The target is a DUF1573 domain-containing protein from Lutibacter: MKKNILFLLAIAFCTLSYSQNNQGILSFESETIDYGNIEQNADGNRYFVLTNTGNQPIIIEKIKSSCGCTVVSKPDKPILPNKTAKIKVNYATNRIGGFSKMITVYSNASEARKVVRIKGIVNSSKKNIASTTIK

The starting antibody Fv, numbered sequentially along its heavy (H:) and light (L:) chains, is: VH: QVQLKESGPDLVQPSQTLSLTCTVSGFSLTKSDIHWVRQPPGKGLEWVGTLGILIPPSYNSALKSRLSISRDTSKNQVFLKLSSLETEDTAMYYCTRTENLTVGKDEMDYWGQGTSVTVSS VL: DIQMTQTTSSLSASLGDRVTFSCRASQDIYKVVNWYQQKPDGTVKLLIFYADELASGVPSRFSGSGSGTDYSLTIANLEQEDFATYFCQQAYYPTKTFGSGTKLEIK

Predicted complex (target, then binder):
Amino acid sequence: MKKNILFLLAIAFCTLSYSQNNQGILSFESETIDYGNIEQNADGNRYFVLTNTGNQPIIIEKIKSSCGCTVVSKPDKPILPNKTAKIKVNYATNRIGGFSKMITVYSNASEARKVVRIKGIVNSSKKNIASTTIK
Amino acid sequence: QVQLKESGPDLVQPSQTLSLTCTVSGFSLTKSDIHWVRQPPGKGLEWVGTLGILIPPSYNSALKSRLSISRDTSKNQVFLKLSSLETEDTAMYYCTRTENLTVGKDEMDYWGQGTSVTVSS
Amino acid sequence: DIQMTQTTSSLSASLGDRVTFSCRASQDIYKVVNWYQQKPDGTVKLLIFYADELASGVPSRFSGSGSGTDYSLTIANLEQEDFATYFCQQAYYPTKTFGSGTKLEIK
């Protein structure tokens, strides 16, 4: 009896081991986008490129961003295995100074809460300074 | 001018190994998933397996222990091997593709004409 | 394994009719459903993908709908070439399961 139970448990373990990699995996081309030094009011749009390198579909449930960063678009269809998608984000580049903002991607993937980042430095416009000096 | 063409033996014996080839043209195997689908006489379509680009093949669970799908991208060919053949493996075999360029493109948009395989002594 | 159920094995209709094919998944497949036409000579053609998107070169008399587990294909103004067998397919899970098919026959 115990020998037969152990054999059945071993078979179940083998099947569970075969299925333990049954999950979606979000693989980002880059987990940090560095805007570098940009001028005030420069284009704040950037793309995170991601691929499902797992064997199960991924549904992006929601994306949360810090103040000053807005998610412009996210995938509206499931990201099936071996498929690539984009998340478009915008930083409010009217805000002078350095920034470092987190974006949290919630999904049914292996890392259910995936954090990616944007950073950069927004510099003041030299032309505006010159105009102000005249008047 | 996307084309897929199946080729291989039309009559094989039980316990032997079926070897089929899907020859493609008009697209790159590095950018597409290739599927094998079969249809037993008088029955519906049955998915056999899928060869993806960046992931291992996936197989129909009922066939998995006997099934191998592989490719030779330099020859534009995808291969199906099904071992320990049974008479129930008699079917029309199709290869078909999914364009793997964008999210949401998971449909089998181009199909081969099929090749008939009979498993009989 | 996910099952795709097409309970109707055959339908009869006349030229010019409107017909609807039904397909039910055993669990939510998030609209990742495709529809295929198989002609009597065995050739297979994609009609609809992602539940309701029309494939390239397919006439607008074909349409798809549904969500969750329930999906349908509709053909308006039936033509002679539309008498064929129609399969639904889920592509959400890796197993790519097909329904059993519904044959459309001329009345």

All structures here are modelled, so every effect on binding is a prediction and not a measurement.

Is it bad news to put leucine in place of H:Ile53, asparagine in place of H:Leu54 and serine in place of L:Tyr50? Yes, predicted binding weakens. Originally H:Leu54 rests against the target's Asn82 and L:Tyr50 against its Lys77. Both become smaller or more polar, but the variant has no reliable pose to explain the loss.

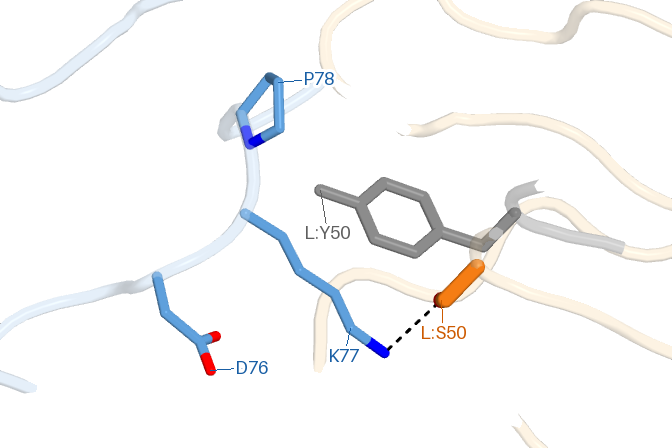
Serine in place of L:Tyr50 near Asp76, Lys77 and Pro78, with the old side chain gray, the new one orange and target residues blue. The close-ups each come from a single predicted structure, whose polar contacts are dashed; the description keeps to bonds found in a majority of the models.

Does glutamine in place of L:Ala91 make the binder stick better? Yes, predicted binding improves, and this becomes the running best. Either residue only grazes Leu80, but H:Val103 gains packing against Lys77 and Ile79, suggesting an indirect effect on CDR-H3.

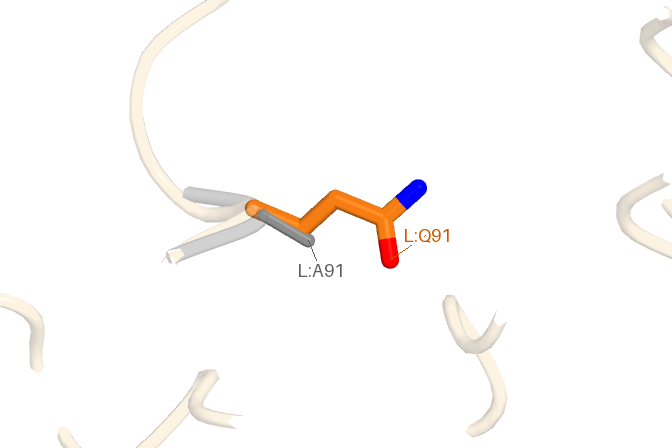
Glutamine in place of L:Ala91, with no target residue close enough to draw.

How is recognition altered by glutamine in place of H:Leu101, threonine in place of H:Gly104 and aspartate in place of H:Lys105? It is predicted to worsen. H:Gln101 loses a faint contact with Lys83, yet H:Thr104 packs against Lys77, and H:Asp105 adds a salt bridge there while keeping the backbone hydrogen bond to Lys83. These contacts do not explain the decline.

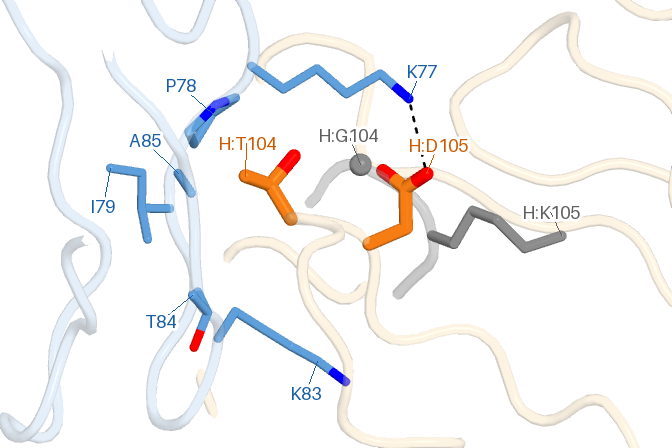
Threonine in place of H:Gly104 and aspartate in place of H:Lys105, near Lys77 and Lys83.

With threonine in place of H:Ile55, leucine in place of H:Asn100 and methionine in place of H:Asp106, does binding match, exceed or fall short of the running best? The prediction falls far short, and the pose changes. Position H:55 leaves Pro81 and Asn82 for Glu61 and Lys62. Position H:106 trades Leu80 and a salt bridge with Lys83 for Pro57 and Ile59. No single mutation can be blamed.

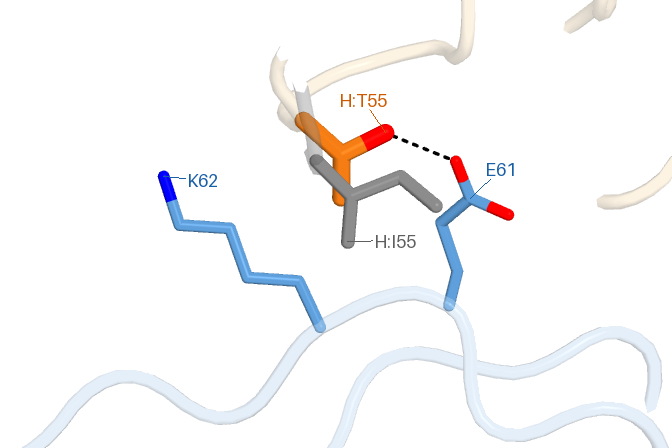
Threonine in place of H:Ile55 near Glu61 and Lys62, with the old binder laid onto the new pose.

Is aspartate in place of H:Asn100 bad news? It is neither good nor bad for predicted binding. A faint contact with Lys83 becomes a backbone hydrogen bond, but the new charge forms no salt bridge. Asparagine stays.

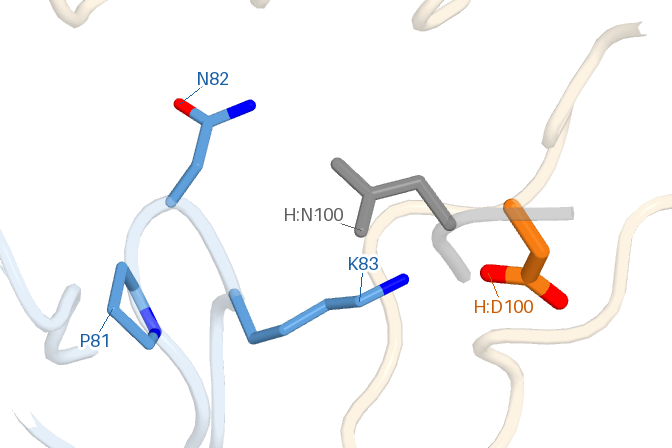
Aspartate in place of H:Asn100, near Pro81, Asn82 and Lys83.

Does the binder hold more tightly with isoleucine in place of H:Leu54, leucine in place of H:Ile55 and aspartate in place of H:Glu107? Yes, modelled binding improves, and all three carry forward. H:Ile54 keeps its backbone hydrogen bond to Asn82 and adds packing against Thr51 and Thr53. H:Leu55 still covers Pro81 and Asn82, adding Gly54 and another backbone hydrogen bond. Neither acid at H:107 makes steady contact, so a better CDR-H2 fit is the likelier cause.

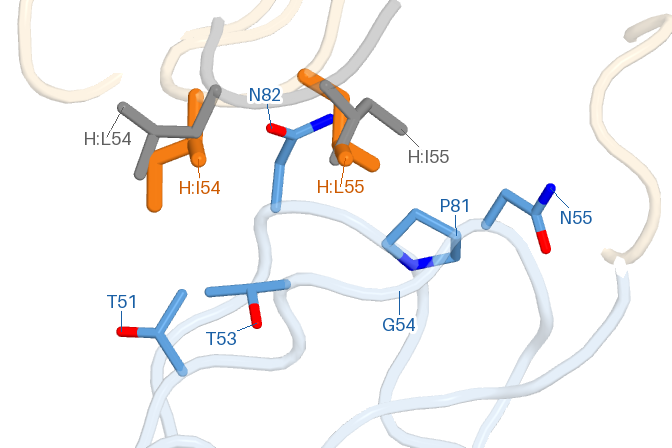
Isoleucine in place of H:Leu54 and leucine in place of H:Ile55, near Thr53, Gly54, Pro81 and Asn82.

What happens to recognition with tyrosine in place of H:Gly52, histidine in place of H:Ile53 and phenylalanine in place of L:Val32? It is predicted to worsen greatly. The heavy-chain rings engage Asn82, and L:Phe32 covers Pro78 and Leu80. However, H:Ile54 loses Thr53 and its hydrogen bond to Asn82, and H:Leu55 loses Gly54. The added bulk may displace CDR-H2.

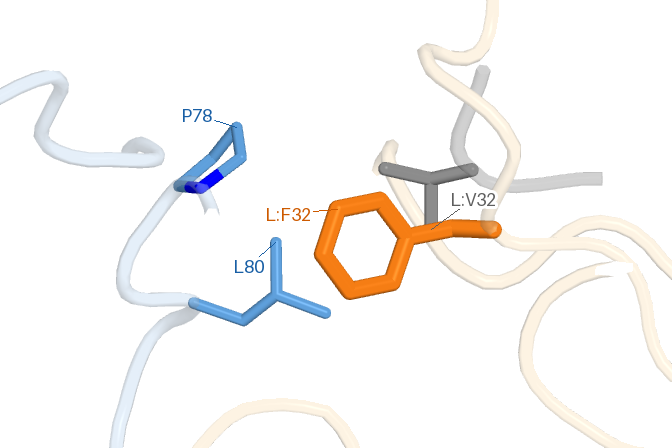
Phenylalanine in place of L:Val32, near Pro78 and Leu80.

Does valine in place of L:Tyr92 retain, exceed or fall short of the binding of the running best? It falls far short in the model. Tyrosine spans Pro57, Pro78 and Leu80, whereas valine reaches only Pro57, and CDR-H2 loses contacts too. This nonpolar patch appears to need a broad side chain.

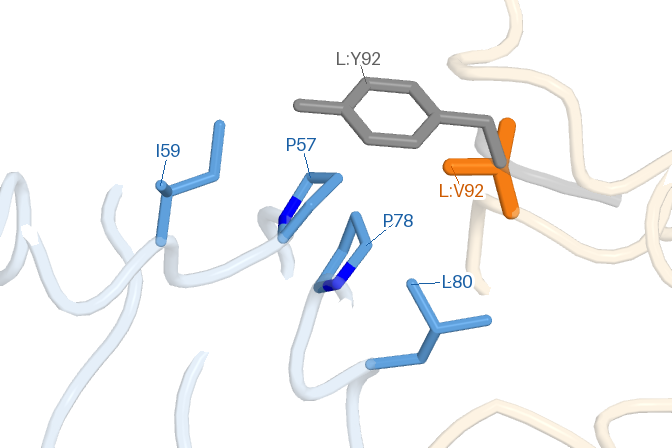
Valine in place of L:Tyr92, near Pro57, Ile59, Pro78 and Leu80.

Is it bad news to have isoleucine in place of H:Asp33, proline in place of H:Asp106 and phenylalanine in place of L:Tyr92? No, predicted binding improves, making this the running best. H:Ile33 packs against Asn82, which aspartate only brushed. L:Phe92 keeps a ring on Pro57 and Pro78, exchanging Leu80 for Ile59. H:Pro106 gives up Leu80 and the Lys83 salt bridge, but H:Asp107 now pairs with that lysine, and H:Leu101 and H:Val103 form backbone-to-backbone hydrogen bonds with Thr84. The credit cannot be divided among the three mutations.

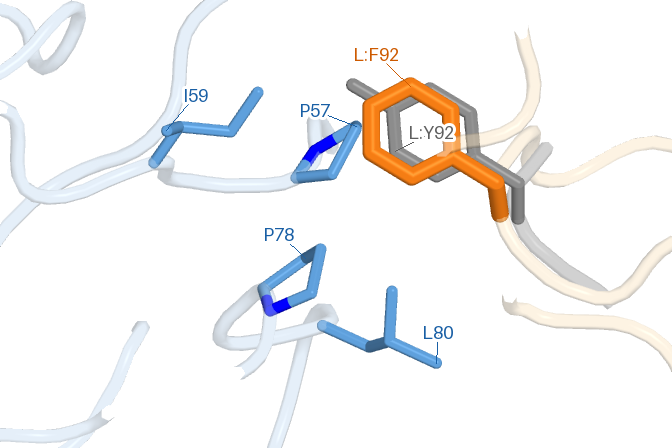
Phenylalanine in place of L:Tyr92, near Pro57, Ile59, Pro78 and Leu80.

Does tyrosine in place of H:Asp107 strengthen the hold? No, predicted binding is much worse, and no dependable pose emerges. A neutral ring cannot replace the salt bridge to Lys83, and its bulk may also disturb the loop.

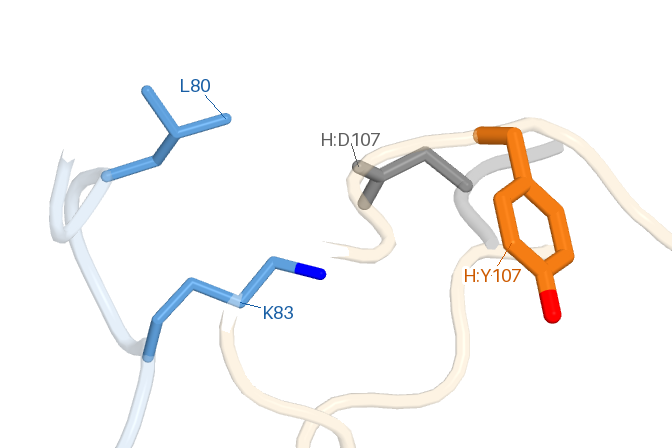
Tyrosine in place of H:Asp107 near Leu80 and Lys83, with the variant laid onto the earlier pose.

How does recognition respond to methionine in place of H:Ile33, glutamate in place of H:Thr102 and aspartate in place of L:Glu53? It is essentially unchanged in the model, and the running best stands. Methionine still packs against Asn82, the shorter acid still pairs with Lys77, and H:Glu102 merely skims Thr84 and Lys86. The main interactions keep their chemistry.

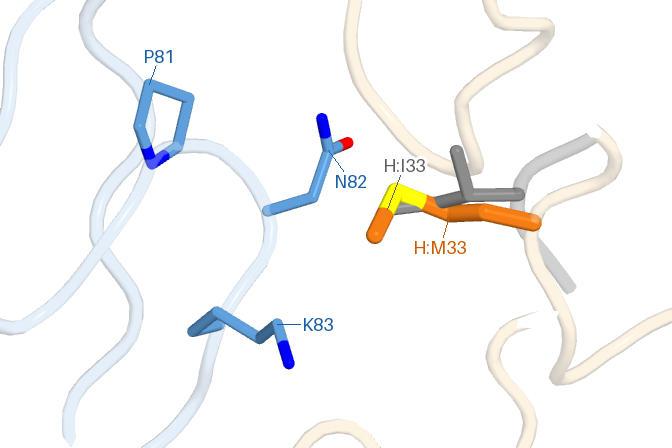
Methionine in place of H:Ile33, near Pro81, Asn82 and Lys83.

Does phenylalanine in place of L:Val32, on its own, match, beat or trail the running best? It trails in predicted binding. The ring adds Leu80 to valine's contact with Pro78, but L:Phe92 loses Ile59. Two rings may crowd this patch.

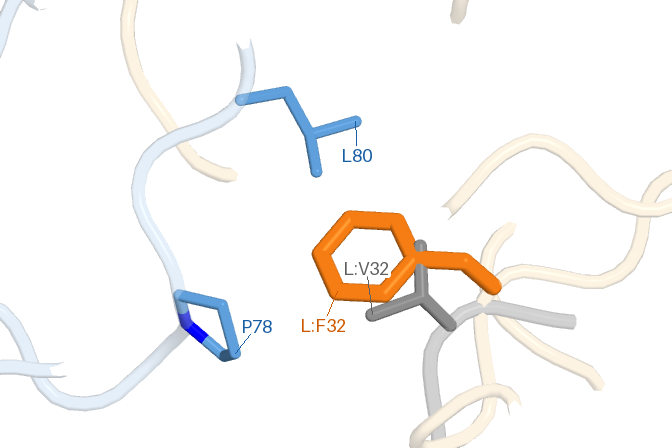
Phenylalanine in place of L:Val32, beside Pro78 and Leu80.

Is it bad news to put serine in place of each of H:Ile54, H:Leu101 and L:Val32? Yes, predicted binding drops sharply. Backbone hydrogen bonds to Asn82 and Thr84 survive, but packing against Thr53, Lys83 and Pro78, respectively, fades or disappears. Hydrogen bonds apparently cannot make up for the missing nonpolar surface.

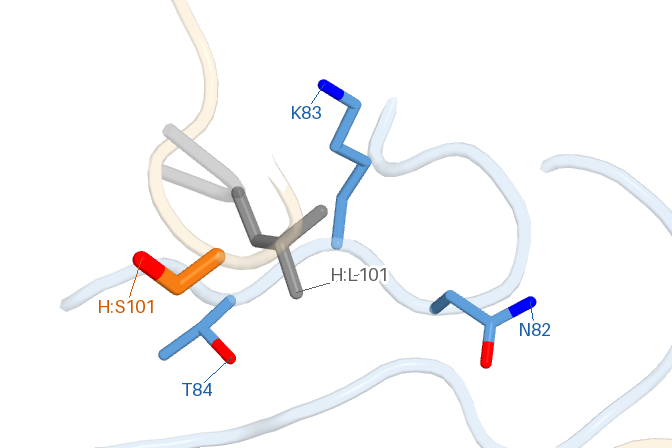
Serine in place of H:Leu101, near Asn82, Lys83 and Thr84.

Does the binder stick better with threonine in place of H:Val103, aspartate in place of H:Gly104 and phenylalanine in place of L:Tyr30? No, predicted binding worsens. Threonine keeps Ile79 and the Thr84 hydrogen bond but loses Lys77 and Ala85, while H:Leu101 lets go of Lys83 and Thr84. H:Asp104 hardly reaches Lys77, and L:Phe30 preserves the Ile59 contact, so looser CDR-H3 packing is the likely cause.

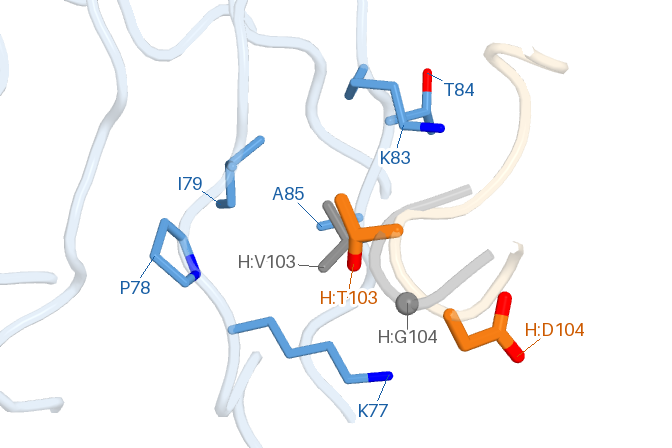
Threonine in place of H:Val103 and aspartate in place of H:Gly104, near Lys77, Ile79, Thr84 and Ala85.

The best design overall carries H:Ile33, H:Ile54, H:Leu55, H:Pro106, H:Asp107, L:Gln91 and L:Phe92, and is predicted to bind far better than the start: VH: QVQLKESGPDLVQPSQTLSLTCTVSGFSLTKSIIHWVRQPPGKGLEWVGTLGIILPPSYNSALKSRLSISRDTSKNQVFLKLSSLETEDTAMYYCTRTENLTVGKPDMDYWGQGTSVTVSS VL: DIQMTQTTSSLSASLGDRVTFSCRASQDIYKVVNWYQQKPDGTVKLLIFYADELASGVPSRFSGSGSGTDYSLTIANLEQEDFATYFCQQQFYPTKTFGSGTKLEIK

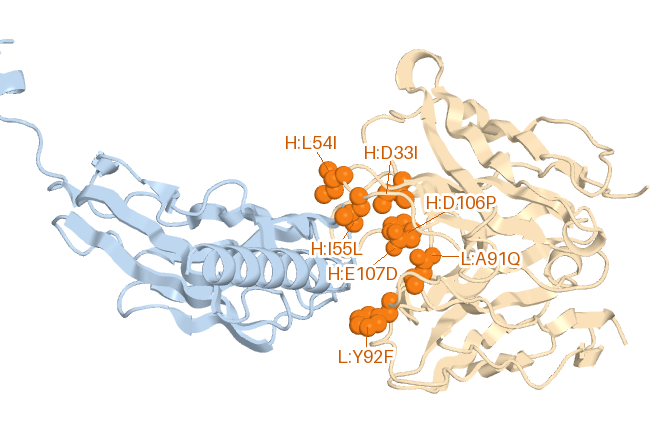
The final complex, with the target pale blue, the binder pale orange and the changed side chains as orange spheres.

For this target, the predictions favor aliphatic side chains at H:33, H:54 and H:55, around Thr53, Gly54, Pro81 and Asn82. They also favor them at H:101 and H:103, which pack against Lys77, Ile79, Lys83 and Ala85 while their backbone bonds to Thr84. The patch of Pro57, Ile59 and Pro78 suits an aromatic ring at L:92, flanked by L:Tyr30 and a compact valine at L:32. Lys83 pairs with an acid at H:107, and Lys77 with an acid at L:53 alongside L:Tyr50.

The predictions disfavor shrinking L:92, enlarging L:32 and removing the H:107 acid. Less certainly, since these mutations came in groups, they also disfavor rings at H:52 and H:53 and small polar residues at the packing positions.